Designing a minibinder against a Dysgonomonas DUF4352 protein

A protein surface built mostly from loops, with oily and polar groups side by side, poses an awkward chemical problem. A binder has to cover enough nonpolar surface to make association worthwhile, while compensating any charge or backbone group that it deprives of water. The surface in this case belonged to a DUF4352 domain-containing protein from Dysgonomonas, and the binder was a helical miniprotein of 67 residues. All the structures and binding effects described here were computed, and none was measured at the bench.

The target sequence, which may represent a single domain of the protein: MRNLLLFFLFPMLFFSCGNNSKSPNEKEQVKSEKTKNEKEKPFKNIHILELGDNLKITGFDIKIESIDIYTELPAIFNNKIYTDGYFVAITFLIKNESSRYRSISSVIDMHVVNSDGLIQKCLDPFSVDVKDEYDNFSVLVIPEGFSKRAYAVFEIPDKSEYYLSFMGDGMRTIASLENFIK

The starting binder: MPFSEFRGKDQSVEEQKEILREAFAGFLPDPEPQDVAAELFVHVYRKNNLTPEQIELLGERIVSNLQ

Modelled complex:
Amino acid sequence: MRNLLLFFLFPMLFFSCGNNSKSPNEKEQVKSEKTKNEKEKPFKNIHILELGDNLKITGFDIKIESIDIYTELPAIFNNKIYTDGYFVAITFLIKNESSRYRSISSVIDMHVVNSDGLIQKCLDPFSVDVKDEYDNFSVLVIPEGFSKRAYAVFEIPDKSEYYLSFMGDGMRTIASLENFIK
Amino acid sequence: MPFSEFRGKDQSVEEQKEILREAFAGFLPDPEPQDVAAELFVHVYRKNNLTPEQIELLGERIVSNLQ
């Protein structure tokens, strides 16, 4: 089921670990409702990423280092955060191969989506208490030629089939998460 | 200014960026990093519902990443 339908139905969501319902604009009712049922936009150019491979996109070289599943996580400003489903915690090593300072989240959209292309919730960038060696993907700024480590945490309701999806350079790149979730 | 005092609800994106460029100028000497920091801050702030503590941490982490 490597289906173009799945790959074409992904609407844009806030990328990163930000809560997709938390946009602060004064049109808050619009923003909160936008985040509940979004699908990724359809796209023709789909590339399949094997999770051990490097992804070169928008001047960044991204390698997924780990994917781990939890039902609770340590919180920065609280003791713990909980979910009725599962947390999918992903870490990355990211190199800026472009010629300037770059914010990753301004040029790459990254989501976790289900088999229908529905975008899953991403935790706020400062929700989880991680070690100092990681910054949230959504807040990362990397000097030219440097590498930094990042994390992102997503929330899924069950152990069905999910994908990590990157959008940039007019191309959608996806990686199956089935080997870590099931 | 402490980043936790940043207010964006009634301001345009450009107004927010200008305020934040000035704030980041206190930590980052060069204009390009200041501009990148301000742009990133506004981007994250508008996409999330951050508490004052998270807003302060956002500013601090951006500065740390650019130094």

Each step made one mutation in the working design, meaning the best binder found up to that point, and was judged against it. The starting binder could not be placed on the target with any confidence, so there were no trustworthy contacts to begin from.

The first step, V44A in the binder's second helix, came out behind in the prediction. Alanine suits a helix well but offers less nonpolar surface than valine. Neither version had a reliable position on the target, so I could not tie the loss to a contact, and valine stayed.

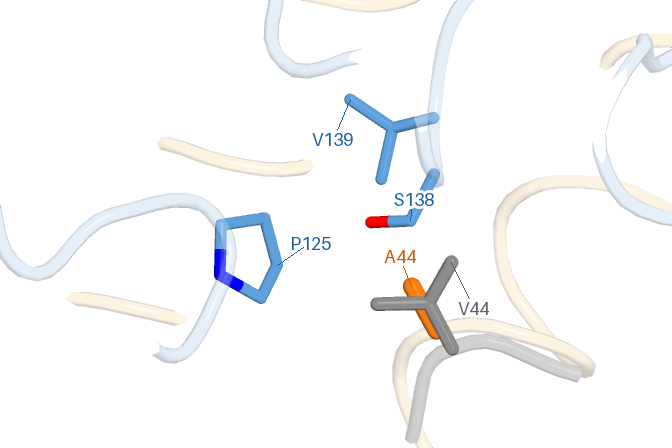
V44A on the binder, with the old side chain in gray, the new one in orange, and target residues P125, S138 and V139 in blue. Throughout, dashed lines are the polar contacts of just the one model drawn; the text follows the consensus of the predictions, so the two can differ.

L57Y, in the third helix, left the prediction about where it was. Tyrosine kept a large side chain at this position and added a ring and a hydroxyl, but the placement of the binder remained uncertain. The mutation was not carried forward.

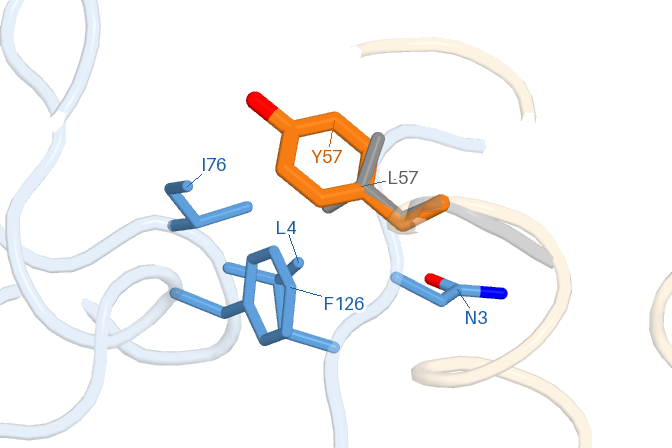
L57Y with target residues N3, L4, I76 and F126, the old binder superimposed on the new pose.

Back in the second helix, K47Y was predicted to weaken binding. It exchanged a flexible, positively charged side chain for a neutral aromatic one. With no dependable complex before or after, the cause stayed open, and the working design kept its lysine.

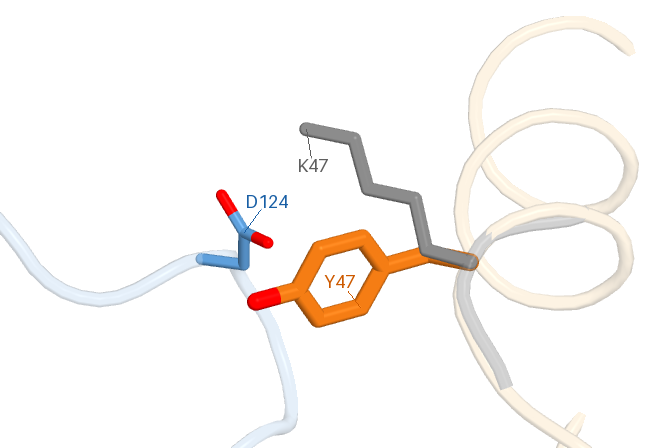
K47Y and target residue D124, with the old binder overlaid on the new pose.

L66I, near the end of the third helix, made no appreciable difference to the score. The two residues are isomers, with the branch closer to the backbone in isoleucine, and neither gave the binder a definite site. Leucine was retained.

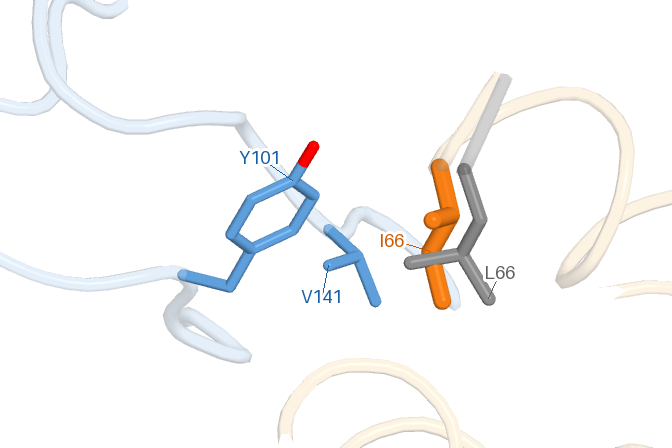
L66I shown with target residues Y101 and V141.

With K47W, the modelled interaction got weaker, and the binding geometry was again unresolved. Both aromatic replacements at this second-helix position had now lost to lysine. That might reflect a preference for its charge or flexibility, though I had no contacts against which to check the idea.

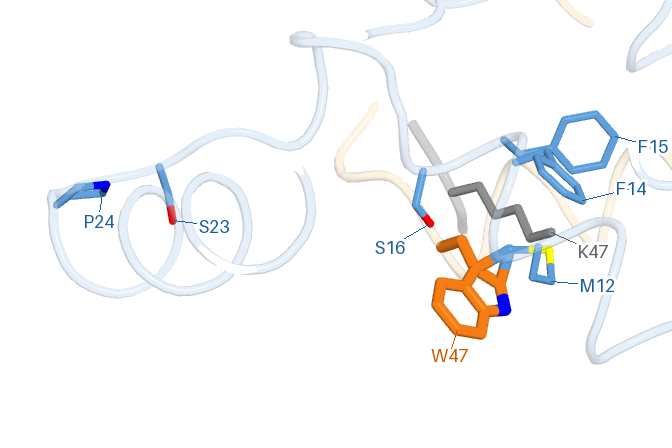
K47W with target residues M12, F14, F15, S16, S23 and P24.

L40N, also in the second helix, was inferior by the score. Asparagine is close to leucine in size but polar, and it is less comfortable in a helix. Either property could have mattered, and the uncertain models could not distinguish them. L40 stayed.

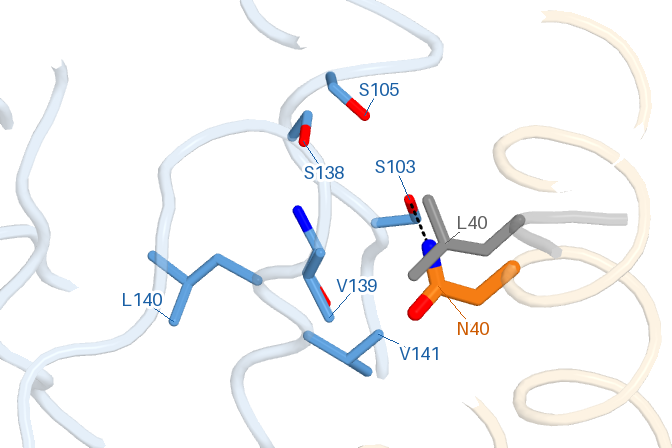
L40N with target residues S103, S105, S138, V139, L140 and V141.

The next step, L57S, came out behind the working design. Serine removed most of the side chain at this third-helix position, and the binder still had no credible placement. Since tyrosine had been tolerated here, I suspected that bulk was useful, whether for the binder's own fold or for meeting the target.

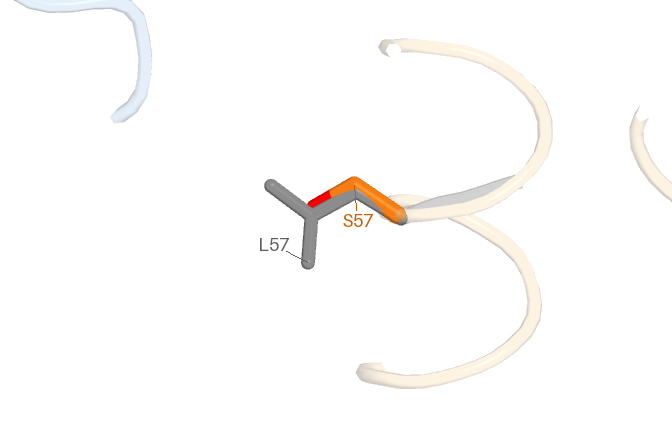
L57S, with the old binder superimposed on the new pose and no target residue near enough to draw.

At the neighbouring position, L58E was predicted to weaken binding and was dropped. Glutamate puts a negative charge where there had been only hydrocarbon, which is costly if the position needs to be buried. That was only a chemical guess, as neither model docked convincingly.

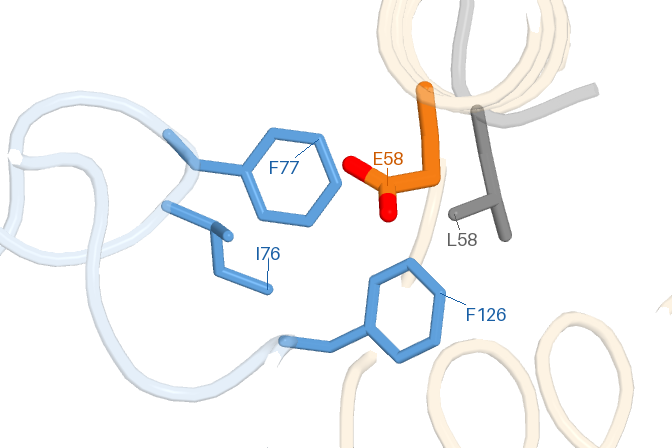
L58E with target residues I76, F77 and F126, the old binder overlaid on the new pose.

V44T made the modelled interaction weaker. Threonine keeps the branched shape of valine but swaps a methyl for a hydroxyl. Both it and alanine reduced the nonpolar surface at this point on the second helix, which may be why both lost, although there was no reliable interface to confirm it.

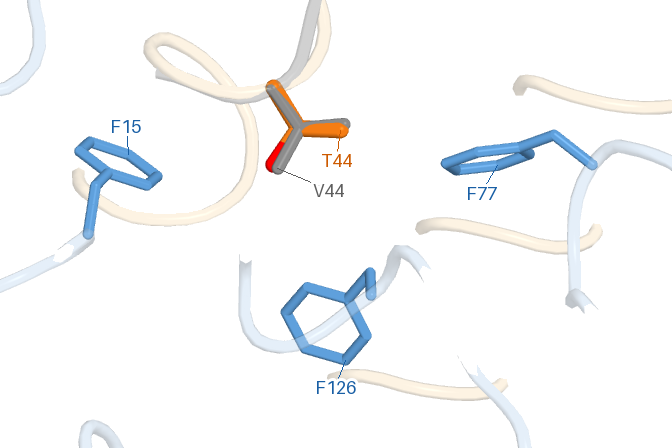
V44T with target residues F15, F77 and F126, the old binder laid over the new pose.

N49Y, in the loop between the second and third helices, was inferior by the score. Replacing a small amide with a large phenol did not settle the binder on the target, and no contact accounted for the decline. The starting sequence was still the working design.

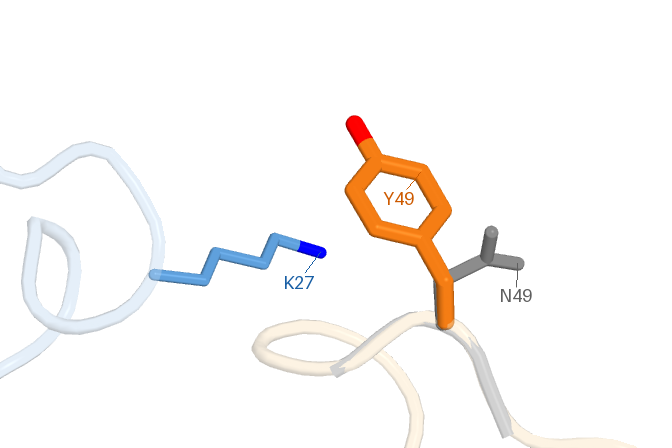
N49Y and target residue K27, with the old binder superimposed on the new pose.

N48F, in the same loop, came out far ahead in the prediction. Where the asparagine version had no dependable position, the binder now took up a defined one, with F48 lying against target residues C122, L123, D124, P125 and S138. A phenyl ring offers a broad, rigid face that can rest on a proline and the chain around it without needing a hydrogen-bond partner. I read it as an anchor that fixed the binder to this stretch of loop. Its exact location seemed to matter, given how an aromatic residue had fared one position along. N48F was carried forward.

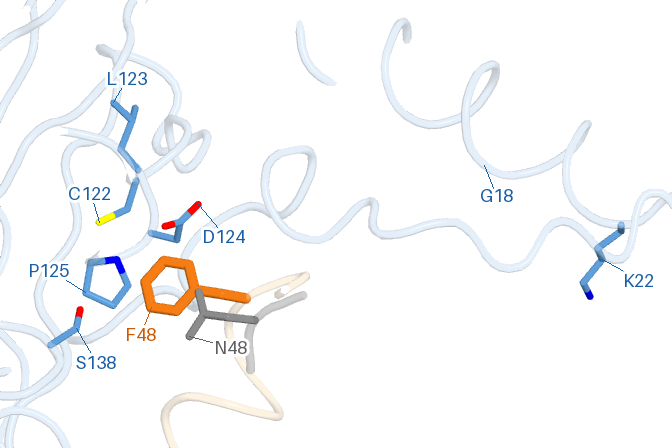
N48F with target residues G18, K22, C122, L123, D124, P125 and S138.

F48Q made the modelled interaction far weaker. The packing against the target's C122 to P125 stretch and S138 could no longer be assigned, because the whole complex became uncertain again. Glutamine is longer than the original asparagine, but evidently a longer amide was no substitute for the ring. The comparison pointed to a need for a large nonpolar group, without showing whether it had to be aromatic. F48 stayed.

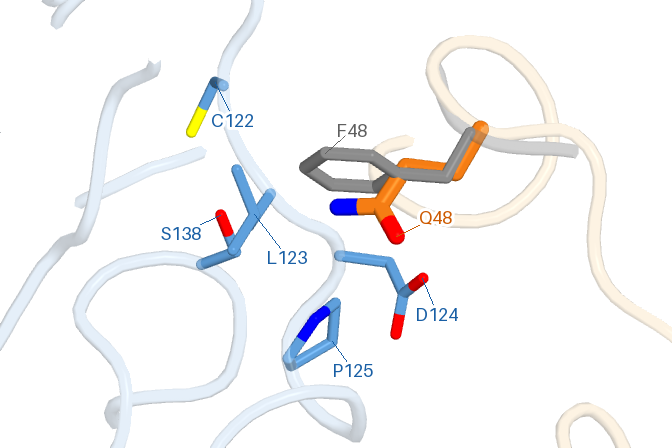
F48Q with target residues C122, L123, D124, P125 and S138, the variant superimposed on the earlier design's pose.

N65V, toward the end of the third helix, fell far behind in the prediction. In the working design, N65 hydrogen-bonded to the target's D135 and to the backbone of V139, while resting against V141. With valine there, the binder lost its defined position even though F48 was present. A valine side chain cannot make those hydrogen bonds, and I inferred that they helped hold this end of the helix in register, although the branched shape may also have fitted poorly. Asparagine was kept.

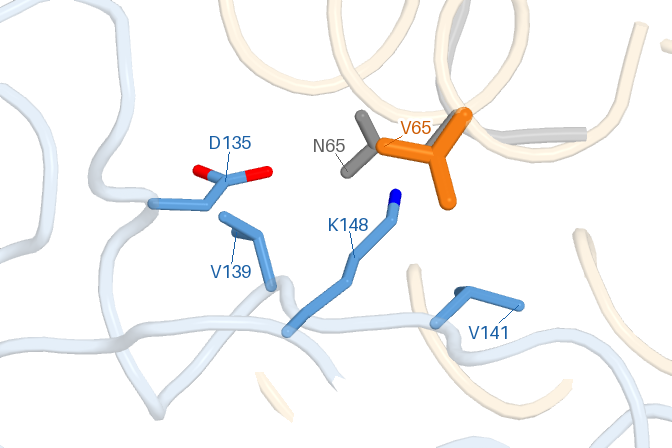
N65V with target residues D135, V139, V141 and K148, the variant overlaid on the earlier design's pose.

Q54K, earlier in the third helix, was predicted to strengthen binding. The glutamine had lain against the target's F77 and F126 and hydrogen-bonded to D124. Lysine kept the contact with both rings, packed against D124 and formed a salt bridge with it. Elsewhere on the binder, R61 gained contact with the target's F126. Lysine seemed well matched to this mixed patch, since its methylene chain can lie along aromatic rings while its charged tip meets a carboxylate. The gain may have come from the salt bridge, the added packing or both. Q54K joined N48F in the working design.

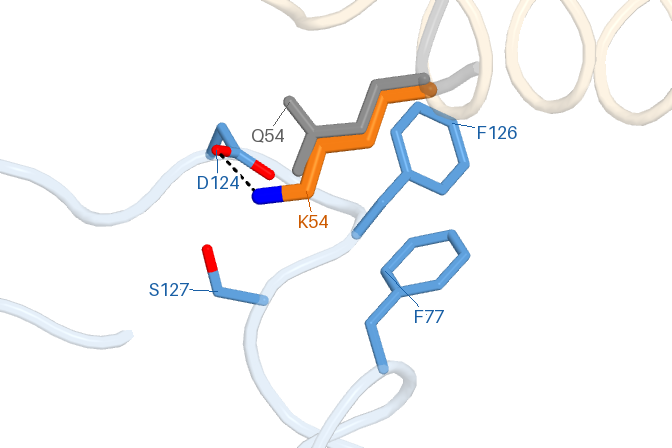
Q54K with target residues F77, D124, F126 and S127.

H43N, in the second helix, came out about level with the working design. The histidine had hydrogen-bonded to the backbone of the target's S105 and packed against S105 and S106, whereas the shorter asparagine only grazed those serines. The binder also shifted, bringing its V44 against the target's S138. That new contact may have offset the loss, or the histidine may have contributed little in the first place. The mutation was not adopted.

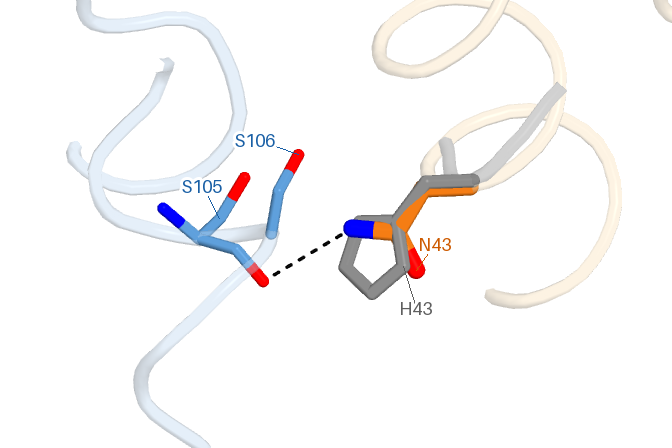
H43N with target residues S105 and S106.

With H43T, predicted binding was essentially unchanged. Threonine likewise gave up the hydrogen bond to the S105 backbone and made only glancing contact with S105 and S106 of the target. Once more the binder moved, and its V44 met the target's S138. Two different small polar residues had produced a similar adjustment, which suggested that the histidine's hydrogen bond was dispensable. With nothing gained, H43 remained.

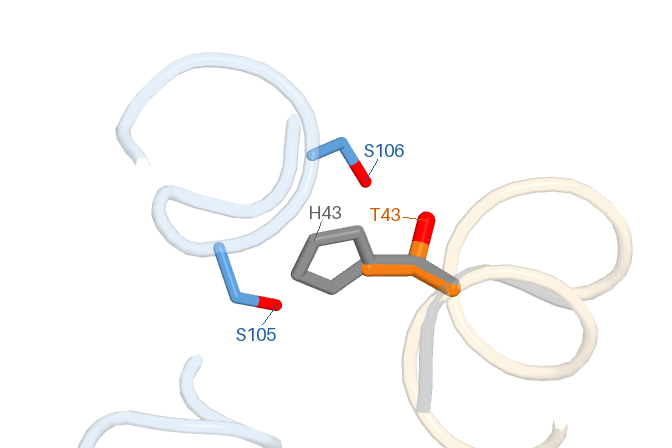
H43T with target residues S105 and S106, the old binder superimposed on the new pose.

V63I, in the third helix, left the modelled interaction about as strong as before. Neither valine nor isoleucine made any persistent contact with the target, so it was reasonable that an extra methylene had little effect. The working design kept valine.

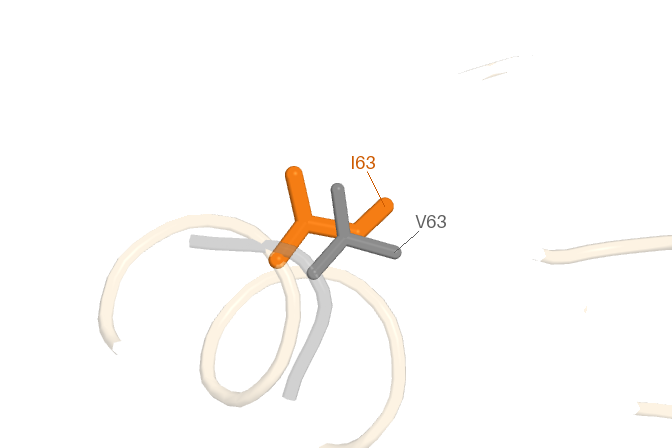
V63I, with no target residue close enough to be shown.

The best design overall was therefore the starting binder with N48F and Q54K. It was far superior to the start by the score, and its interface was predicted with confidence.

Its sequence: MPFSEFRGKDQSVEEQKEILREAFAGFLPDPEPQDVAAELFVHVYRKFNLTPEKIELLGERIVSNLQ

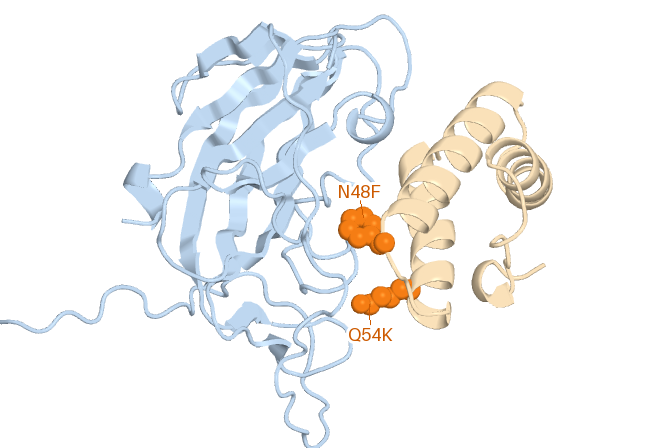
The whole final complex, with the target in pale blue, the binder in pale orange, and the side chains that differ from the start as orange spheres.

Taken together, the predictions favored a binder with a large nonpolar side chain at loop position 48 and a hydrogen-bonding one at position 65. Phenylalanine at 48 covered the target's C122 to P125 stretch and S138, while asparagine at 65 engaged D135 and the backbone of V139. An amide at 48 or valine at 65 left the binder without a defined position, so these were the clearest things to avoid. At binder position 54, the predictions preferred lysine to glutamine, apparently because it could pair with the target's D124 and still pack against F77 and F126.

Much of the remaining modelled interface came from the binder's third helix. E53 and L57 lay against the target's F77, and L57, L58 and R61 against F126, with R61 also forming a salt bridge to D135. Outside that helix, the binder's L50 met the target's D124, and L40 met S103 and V139. This arrangement offered a plausible reason to keep bulky, largely nonpolar residues at 40, 57 and 58, where asparagine, serine and glutamate respectively had lost ground and tyrosine at 57 had been tolerated. That reading was hindsight, because those steps were made before the binder had a reliable position. The same caution applied to the predicted penalties for alanine or threonine at 44, tyrosine or tryptophan at 47, and tyrosine at 49.

Binder positions 43, 63 and 66 were indifferent to the mutations tried. What the predictions favored for this target was a ring at 48, an amide at 65, and between them a helical face that offered leucines to the target's phenylalanines and long, positively charged side chains to its aspartates.